This post follows a nanobody (VHH) of 119 residues as it is altered, one mutant after another, against a carrier domain-containing protein from Bacteria. Carrier domains typically ferry chemical intermediates between enzymes while these stay tethered to them. Every structure and every ranking here comes from a structure prediction model; nobody has measured binding in the lab.

Target: MSGAVDFEDVVFRAIDRVNELLPDSSALAKRADEPLAAVGSKLDSMGIVNLIVAVEEEVIRQCGAQISLADMRGNEANDPLETVGSLIDHLANTLHCT

Starting nanobody: EVQLVESGGGLVQPGGSLRLSCAASGFTFSDYPMSWVRQAPGKGLEWVSYIGSLGLTKNYADSVKGRFTISRDNSKNTLYLQMNSLRAEDTASYYCARYTEDKDSLDVWGQGTLVTVSS

Structure prediction before any mutation:
Amino acid sequence: MSGAVDFEDVVFRAIDRVNELLPDSSALAKRADEPLAAVGSKLDSMGIVNLIVAVEEEVIRQCGAQISLADMRGNEANDPLETVGSLIDHLANTLHCT
Amino acid sequence: EVQLVESGGGLVQPGGSLRLSCAASGFTFSDYPMSWVRQAPGKGLEWVSYIGSLGLTKNYADSVKGRFTISRDNSKNTLYLQMNSLRAEDTASYYCARYTEDKDSLDVWGQGTLVTVSS
């Protein structure tokens, strides 16, 4: 469908940018279960910050929306940054882009 | 070589069901969003459905919403279209197609599989 934002693509492009900053052995996989903030993640605290920035920039580029992932996180329920899949689902459920 | 091959078309009565398959080869299937597109005899191309690379994003044309379901199995490099409650107007050749790396157009198409809905 023309004009609909695919948040899988948003997150994949953000992952590509973060991976440019990582050693080859620490590259994030483009898989729904790939941990980001969850146990087993390849990202340190700087890596998480770089991912957040990359996602926010790509949302602006594709959607025209300015977001803060910190403002969208549920501290006691679900962390949207737990995995690649949870991040995609969170963006799709909270943003309405044309 | 990059290749898409559709199967599962045939003759079916109105109200019936068919499941189309699209086998992908020659590229990393899980990196690409996919669509089904159809062409009725003597008509232009009509977009039917879209699925994101991981299968988490799905979209449908209004004409098929609630009746058709797109899905994919990335472990088998296969795209599917489940078509239920078929109508005469669903008669068409059905193509699976892959998006470009920029994801703004379709660059690889299958040969198509013919679905005929007739009483």

Residues are numbered sequentially along each chain, so the nanobody numbers don't follow an antibody scheme.

In the starting pose, CDR2 does most of the work. The nanobody's Y50 and T57 both hydrogen-bond to the target's D6 and pack against it. The backbones of S53, L54, L56 and T57 all hydrogen-bond to the target's E8. L54 also nestles among the target's E8, F12, R31 and A32, S53 packs on F12, and L56 packs on E8 and I88. From CDR3, the backbones of E101 and D102 hydrogen-bond to the target's R13, while K103 lies against D9. Framework residue W47 covers the target's M1. Each mutant below is compared with the parent, meaning the best design so far.

What do G52->Y in CDR2 and D102->E in CDR3 do together? In the parent, G52 makes only slight contact with the target's D6 and E8, and D102 gives a backbone hydrogen bond to R13.

Result: the mutant ranks far worse, and the parent stays. The model finds no reliable placement for either new residue. A large Y replacing a G with no side chain may crowd the CDR2 contact, but the two mutations aren't separated here.

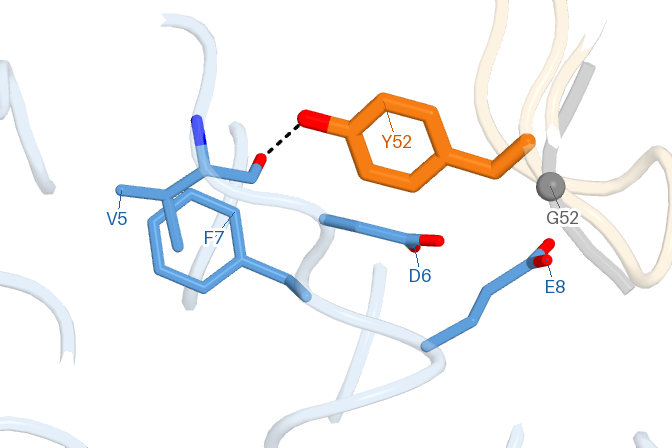
G52->Y near the target's V5, D6, F7 and E8, with the old side chain in gray, the new one in orange and the target in blue. Dashes in these pictures mark polar contacts in a single prediction; the description keeps to bonds found in a majority of the models.

Can Y50->W and G52->T work as a pair? Y50 hydrogen-bonds to the target's D6 and packs on it; G52 sits beside it, lightly touching D6 and E8.

Result: predicted binding is reduced, so the parent is kept. Neither W50 nor T52 settles into a dependable position. W is bulkier than Y and T is bulkier than G, so crowding is a plausible cause, though the blame can't be divided.

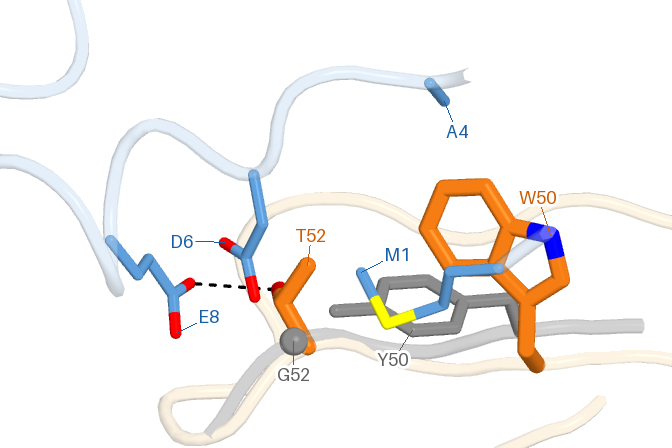
Y50->W and G52->T beside the target's M1, A4, D6 and E8.

What if both partners of the target's D6 change, with Y50->H and T57->R? Each parent side chain hydrogen-bonds to D6 and packs on it, and T57 adds a backbone hydrogen bond to E8.

Result: computed binding goes down by a large margin, and the parent is unchanged. The new contacts can't be trusted. R57 brings a positive charge towards acidic D6 and E8, which looks attractive on paper, yet that doesn't rescue the pair. Losing two well-fitted side chains at once may be the cost.

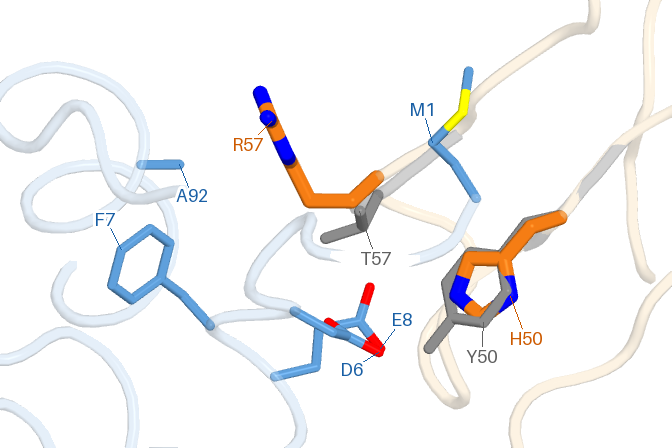
Y50->H and T57->R laid onto the earlier design's pose, near the target's M1, D6, F7, E8 and A92.

How does position 52 respond to G52->N alone? The parent's G52 has no side chain and only grazes the target's D6 and E8.

Result: this single mutation is expected to reduce affinity greatly, and it isn't carried forward. N52 has no confident placement. N is small and polar, so even a modest side chain may be too much here.

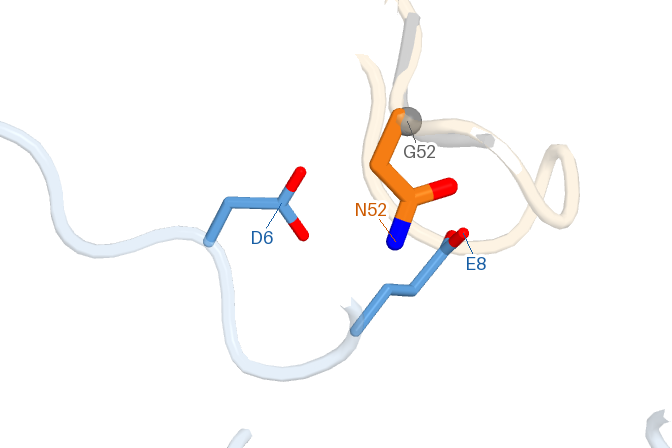
G52->N laid onto the earlier design's pose, close to the target's D6 and E8.

Does Y50->M, which swaps an aromatic ring for a flexible chain, suit the site? Y50 is the residue that packs on the target's D6 and hydrogen-bonds to it.

Result: the mutant ranks far worse, leaving the parent in place. The model gives no firm view of M50's contacts. M can't supply the hydrogen bond that Y offers to D6, which is a likely part of the loss.

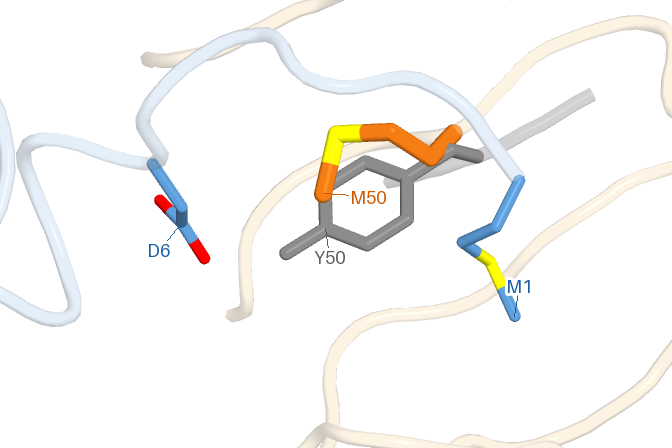
Y50->M facing the target's M1 and D6.

Would a bigger side chain at the edge of CDR2 help, as in L56->Y? L56 packs on the target's E8 and I88, and its backbone hydrogen-bonds to E8.

Result: predicted binding is essentially unchanged, and the parent is retained. Y56 keeps the backbone bond and spreads over the target's E8, A32, G85, I88 and D89, while the nanobody's G55 gains a backbone hydrogen bond to E8. The contacts don't explain why this wider reach brings no gain.

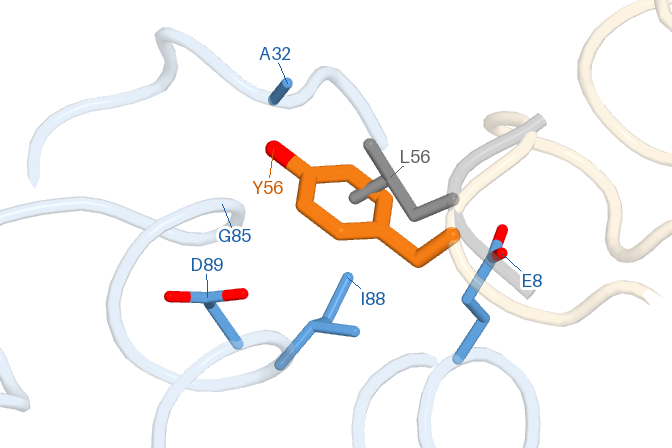
L56->Y among the target's E8, A32, G85, I88 and D89.

What does a long, charged side chain do at G55->R? In the parent, G55 only lightly meets the target's E8.

Result: computed binding drops sharply, so the parent carries on. R55 has no trustworthy pose. Its positive charge should complement the acidic residues nearby, so the more likely trouble is its size where there was no side chain before.

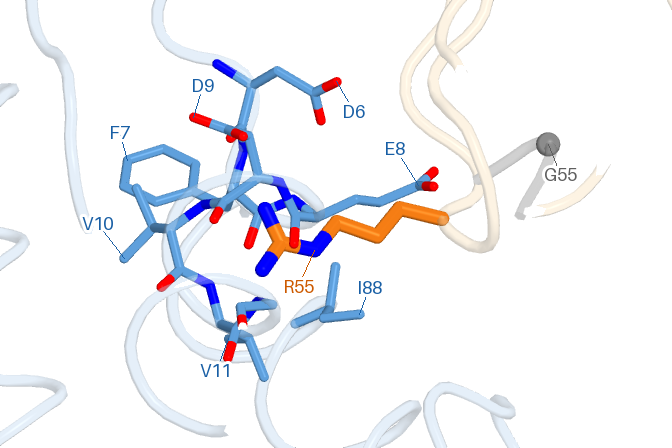
G55->R laid onto the earlier design's pose, with the target's D6, F7, E8, D9, V10, V11, F12 and I88.

And a purely nonpolar ring at position 56, with L56->F? The parent's L56 still packs on the target's E8 and I88 and holds E8 through its backbone.

Result: the ranking is about level, and the parent stays. F56 preserves the backbone bond and packs on the target's E8, A32, I88 and D89; G55 again adds a backbone bond to E8. As with Y56, extra contact surface doesn't turn into a better prediction, suggesting that L already serves well.

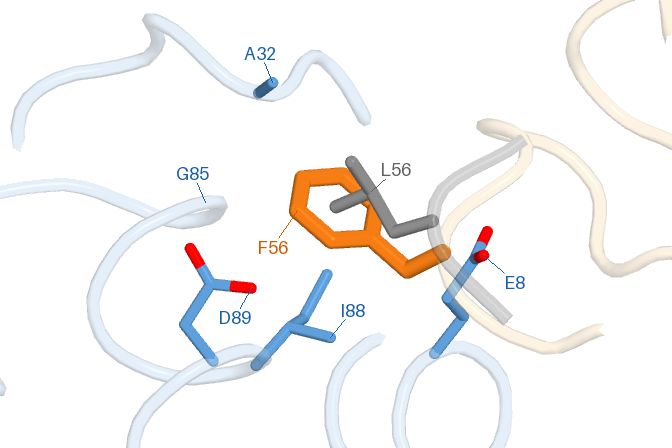
L56->F beside the target's E8, A32, G85, I88 and D89.

Is G52->S, one of the smallest possible additions, tolerated? G52 sits lightly against the target's D6 and E8.

Result: the mutant ranks far worse and is set aside. S52's contacts can't be read with confidence. With N also losing heavily, the simplest inference is that any side chain at this position is unwelcome.

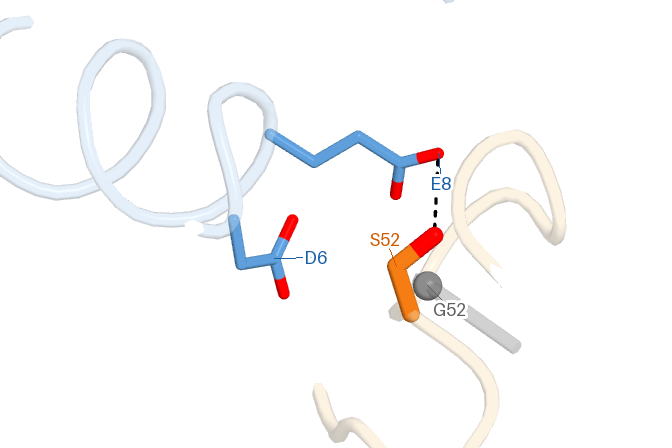
G52->S next to the target's D6 and E8.

What does Y50->H do without a second mutation? The parent's Y50 packs on the target's D6 and forms a hydrogen bond with it.

Result: predicted binding is reduced, and the parent remains. The model doesn't resolve H50's contacts. H is still aromatic and polar, but it is smaller than Y, so reach may matter here as well as chemistry.

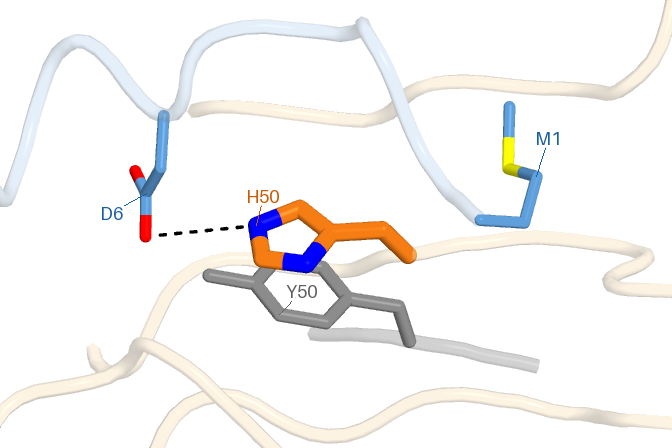
Y50->H opposite the target's M1 and D6.

How do S53->A in CDR2 and E101->Y in CDR3 fare together? S53 packs on the target's F12 and gives a backbone hydrogen bond to E8; E101 offers only its backbone, to R13.

Result: the pair ranks better and becomes the new parent. A53 keeps exactly the contacts S53 had. Y101 keeps the backbone bond to R13, packs on R13 and adds a hydrogen bond to D16, while T57 gains one to E8. Replacing an acidic side chain with an aromatic one that can also hydrogen-bond plausibly suits this patch, but the pair was never split, so credit remains shared.

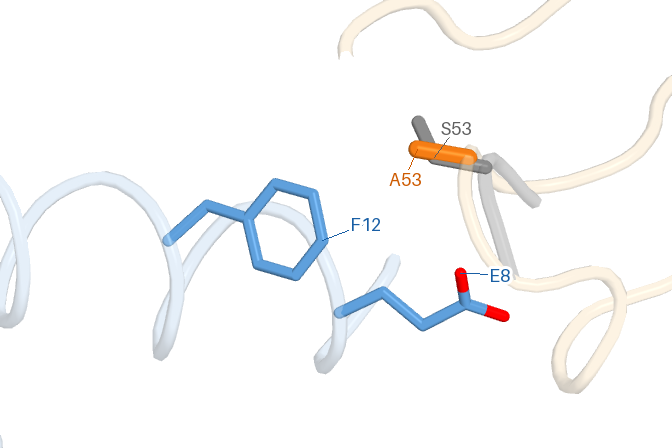
S53->A near the target's E8 and F12.

Can the central CDR2 contact take L54->Y? L54 packs on the target's E8, F12, R31 and A32, and its backbone hydrogen-bonds to E8.

Result: the mutation is expected to reduce affinity greatly, and the parent holds. Y54 has no confident position. L is compact and nonpolar, so the larger, more polar Y probably fits this enclosed spot poorly.

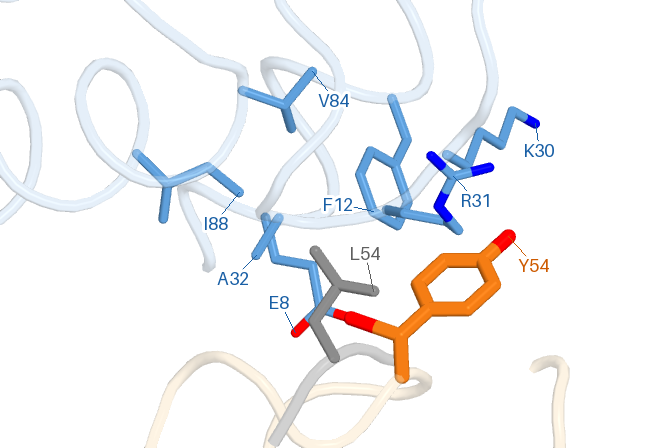
L54->Y among the target's E8, F12, K30, R31, A32, V84 and I88.

What about G52->T on its own, in the improved parent? G52 still makes only light contact with the target's D6 and E8.

Result: computed binding falls a long way, and the parent stands. T52's placement is unreliable. This mutation now loses without Y50->W beside it, consistent with G being needed for lack of space.

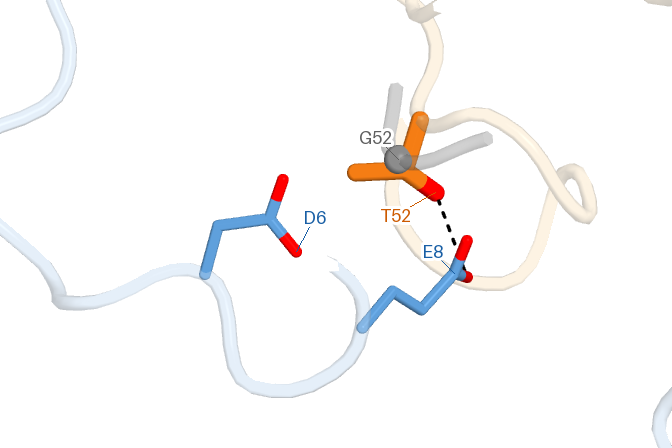
G52->T by the target's D6 and E8.

What does N59->F do at the far end of CDR2? The parent's N59 hardly reaches the target, brushing A4.

Result: predicted binding is improved, and F59 is carried forward. The new ring packs on the target's A4 and V5. Swapping a polar side chain for a large nonpolar one beside two nonpolar residues is a likely reason.

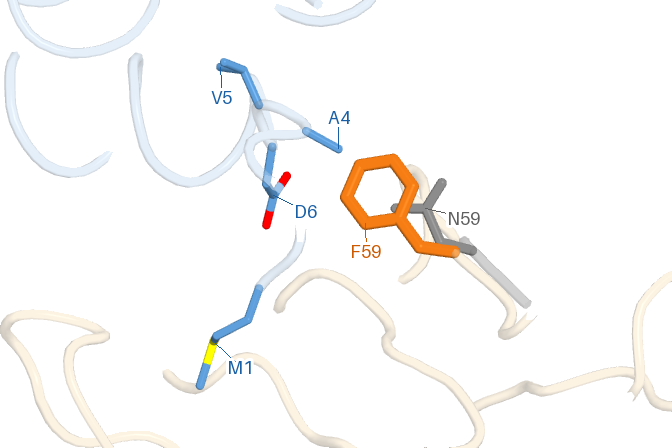
N59->F against the target's M1, A4, V5 and D6.

How do L56->R and Y101->W combine? L56 packs on the target's E8 and I88; Y101 packs on R13 and hydrogen-bonds to D16.

Result: this mutant ranks far worse, and the parent is kept. R56 gains a salt bridge with the target's D89 and packs on E8 and G85, but no longer on I88. W101 packs on D16 without the hydrogen bond. Elsewhere, T57's side-chain bond to E8 and Y99's packing on M1 disappear. One new salt bridge evidently doesn't offset the combined losses, whichever mutation causes them.

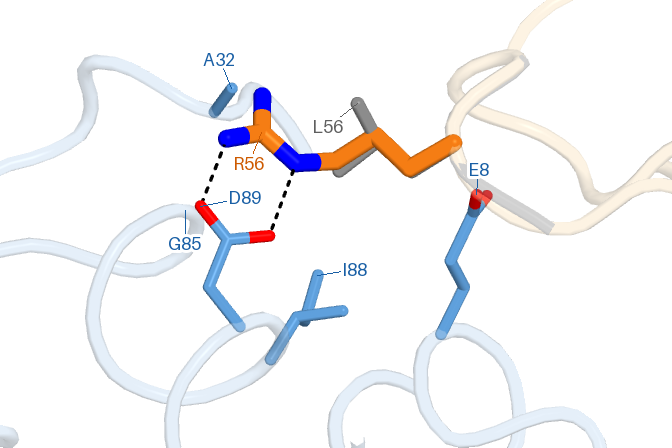
L56->R near the target's E8, A32, G85, I88 and D89.

What follows from F59->N with Y101->Q? F59 packs on the target's A4 and V5, while Y101 holds R13 and D16.

Result: predicted binding is strongly reduced, so neither mutation is kept. N59 goes back to brushing A4, and Q101 retains only its backbone bond to R13. D102 gains a backbone bond to R13, but T57's side-chain bond to E8 and Y99's packing on M1 are lost. Giving up two aromatic contacts is a reasonable explanation, with the shares unknown.

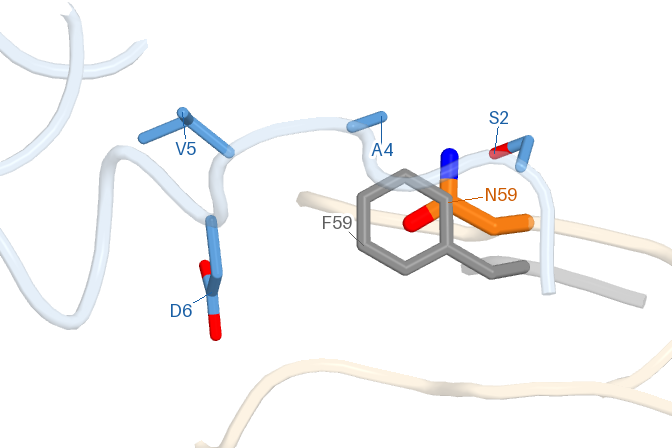
F59->N beside the target's S2, A4, V5 and D6.

Does one extra carbon matter in CDR1, with D31->E? D31 lies near the target's F12 and K30 with little real contact.

Result: the mutant ranks better and becomes the parent. E31 now packs on the target's K30. The negative charge is the same, but the longer side chain probably brings it closer to that positive residue.

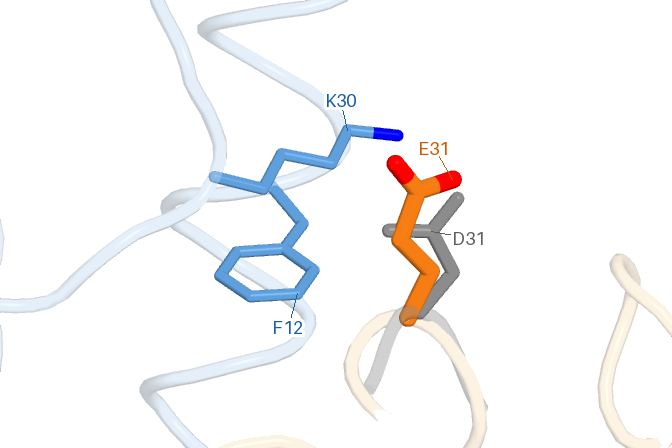
D31->E near the target's F12 and K30.

Can CDR3 accept Y99->M? The parent's Y99 packs on the target's M1.

Result: computed binding goes down by a wide margin, and the parent remains. M99's contacts are unclear. M is nonpolar and could in principle meet M1, so the loss of the aromatic ring is the likelier problem.

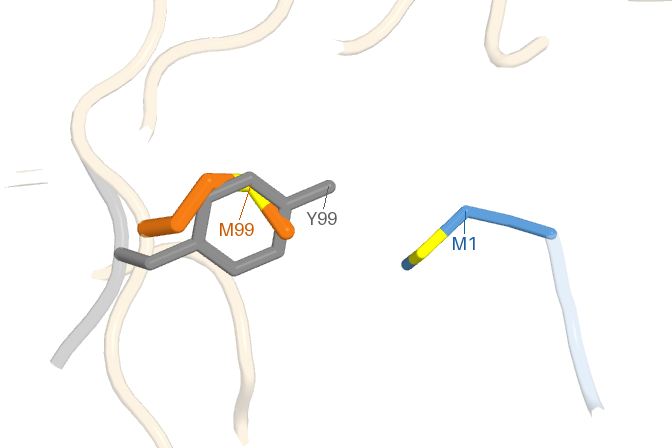
Y99->M laid onto the earlier design's pose, facing the target's M1.

The best design overall is therefore the parent carrying S53->A, E101->Y, N59->F and D31->E. It ranks far better than the starting nanobody, with a predicted interface of moderate confidence.

Final nanobody: EVQLVESGGGLVQPGGSLRLSCAASGFTFSEYPMSWVRQAPGKGLEWVSYIGALGLTKFYADSVKGRFTISRDNSKNTLYLQMNSLRAEDTASYYCARYTYDKDSLDVWGQGTLVTVSS

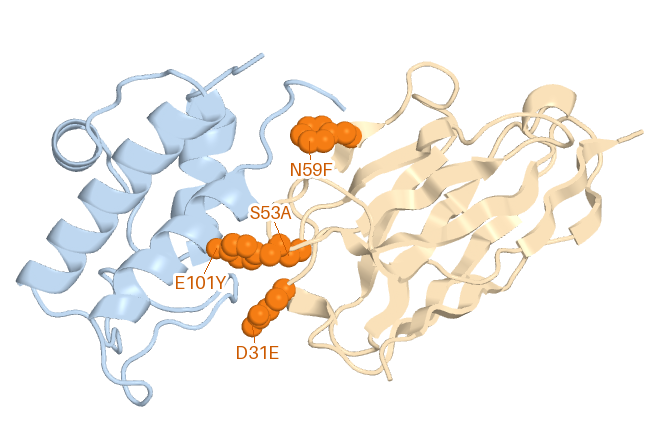
The whole final complex, with the target in pale blue, the nanobody in pale orange and the side chains that differ from the start as orange spheres.

What, then, do the predictions favor against this target? They favor a CDR2 that lies close to the target's D6 and E8. Position 50 wants Y, which packs on D6 and hydrogen-bonds to it; M and H both lose alone, and W loses alongside G52->T. Position 52 wants G: N, S and T each fail alone. Position 55 also favors G over R. Position 54 wants a compact nonpolar L rather than Y. Position 56 is more forgiving, with L, Y and F ranking about equally, while R has only been seen losing in company with Y101->W. T57 bonds to both D6 and E8, and its one replacement, R, fails together with Y50->H.

Around that core, the predictions favor a large nonpolar ring at 59, over the target's A4 and V5, and an acidic side chain long enough to meet K30 at 31. In CDR3, Y99 over M1 is preferred to M. Y101, near R13 and D16, appears in the better designs, and both mutants that replace it fall, but always with a second change, so its own value is likely rather than shown. The same caution covers A53, which arrived with it.

The things to avoid are side chains where the loop has G, and charge added in the hope that attraction alone will pay for a poor fit.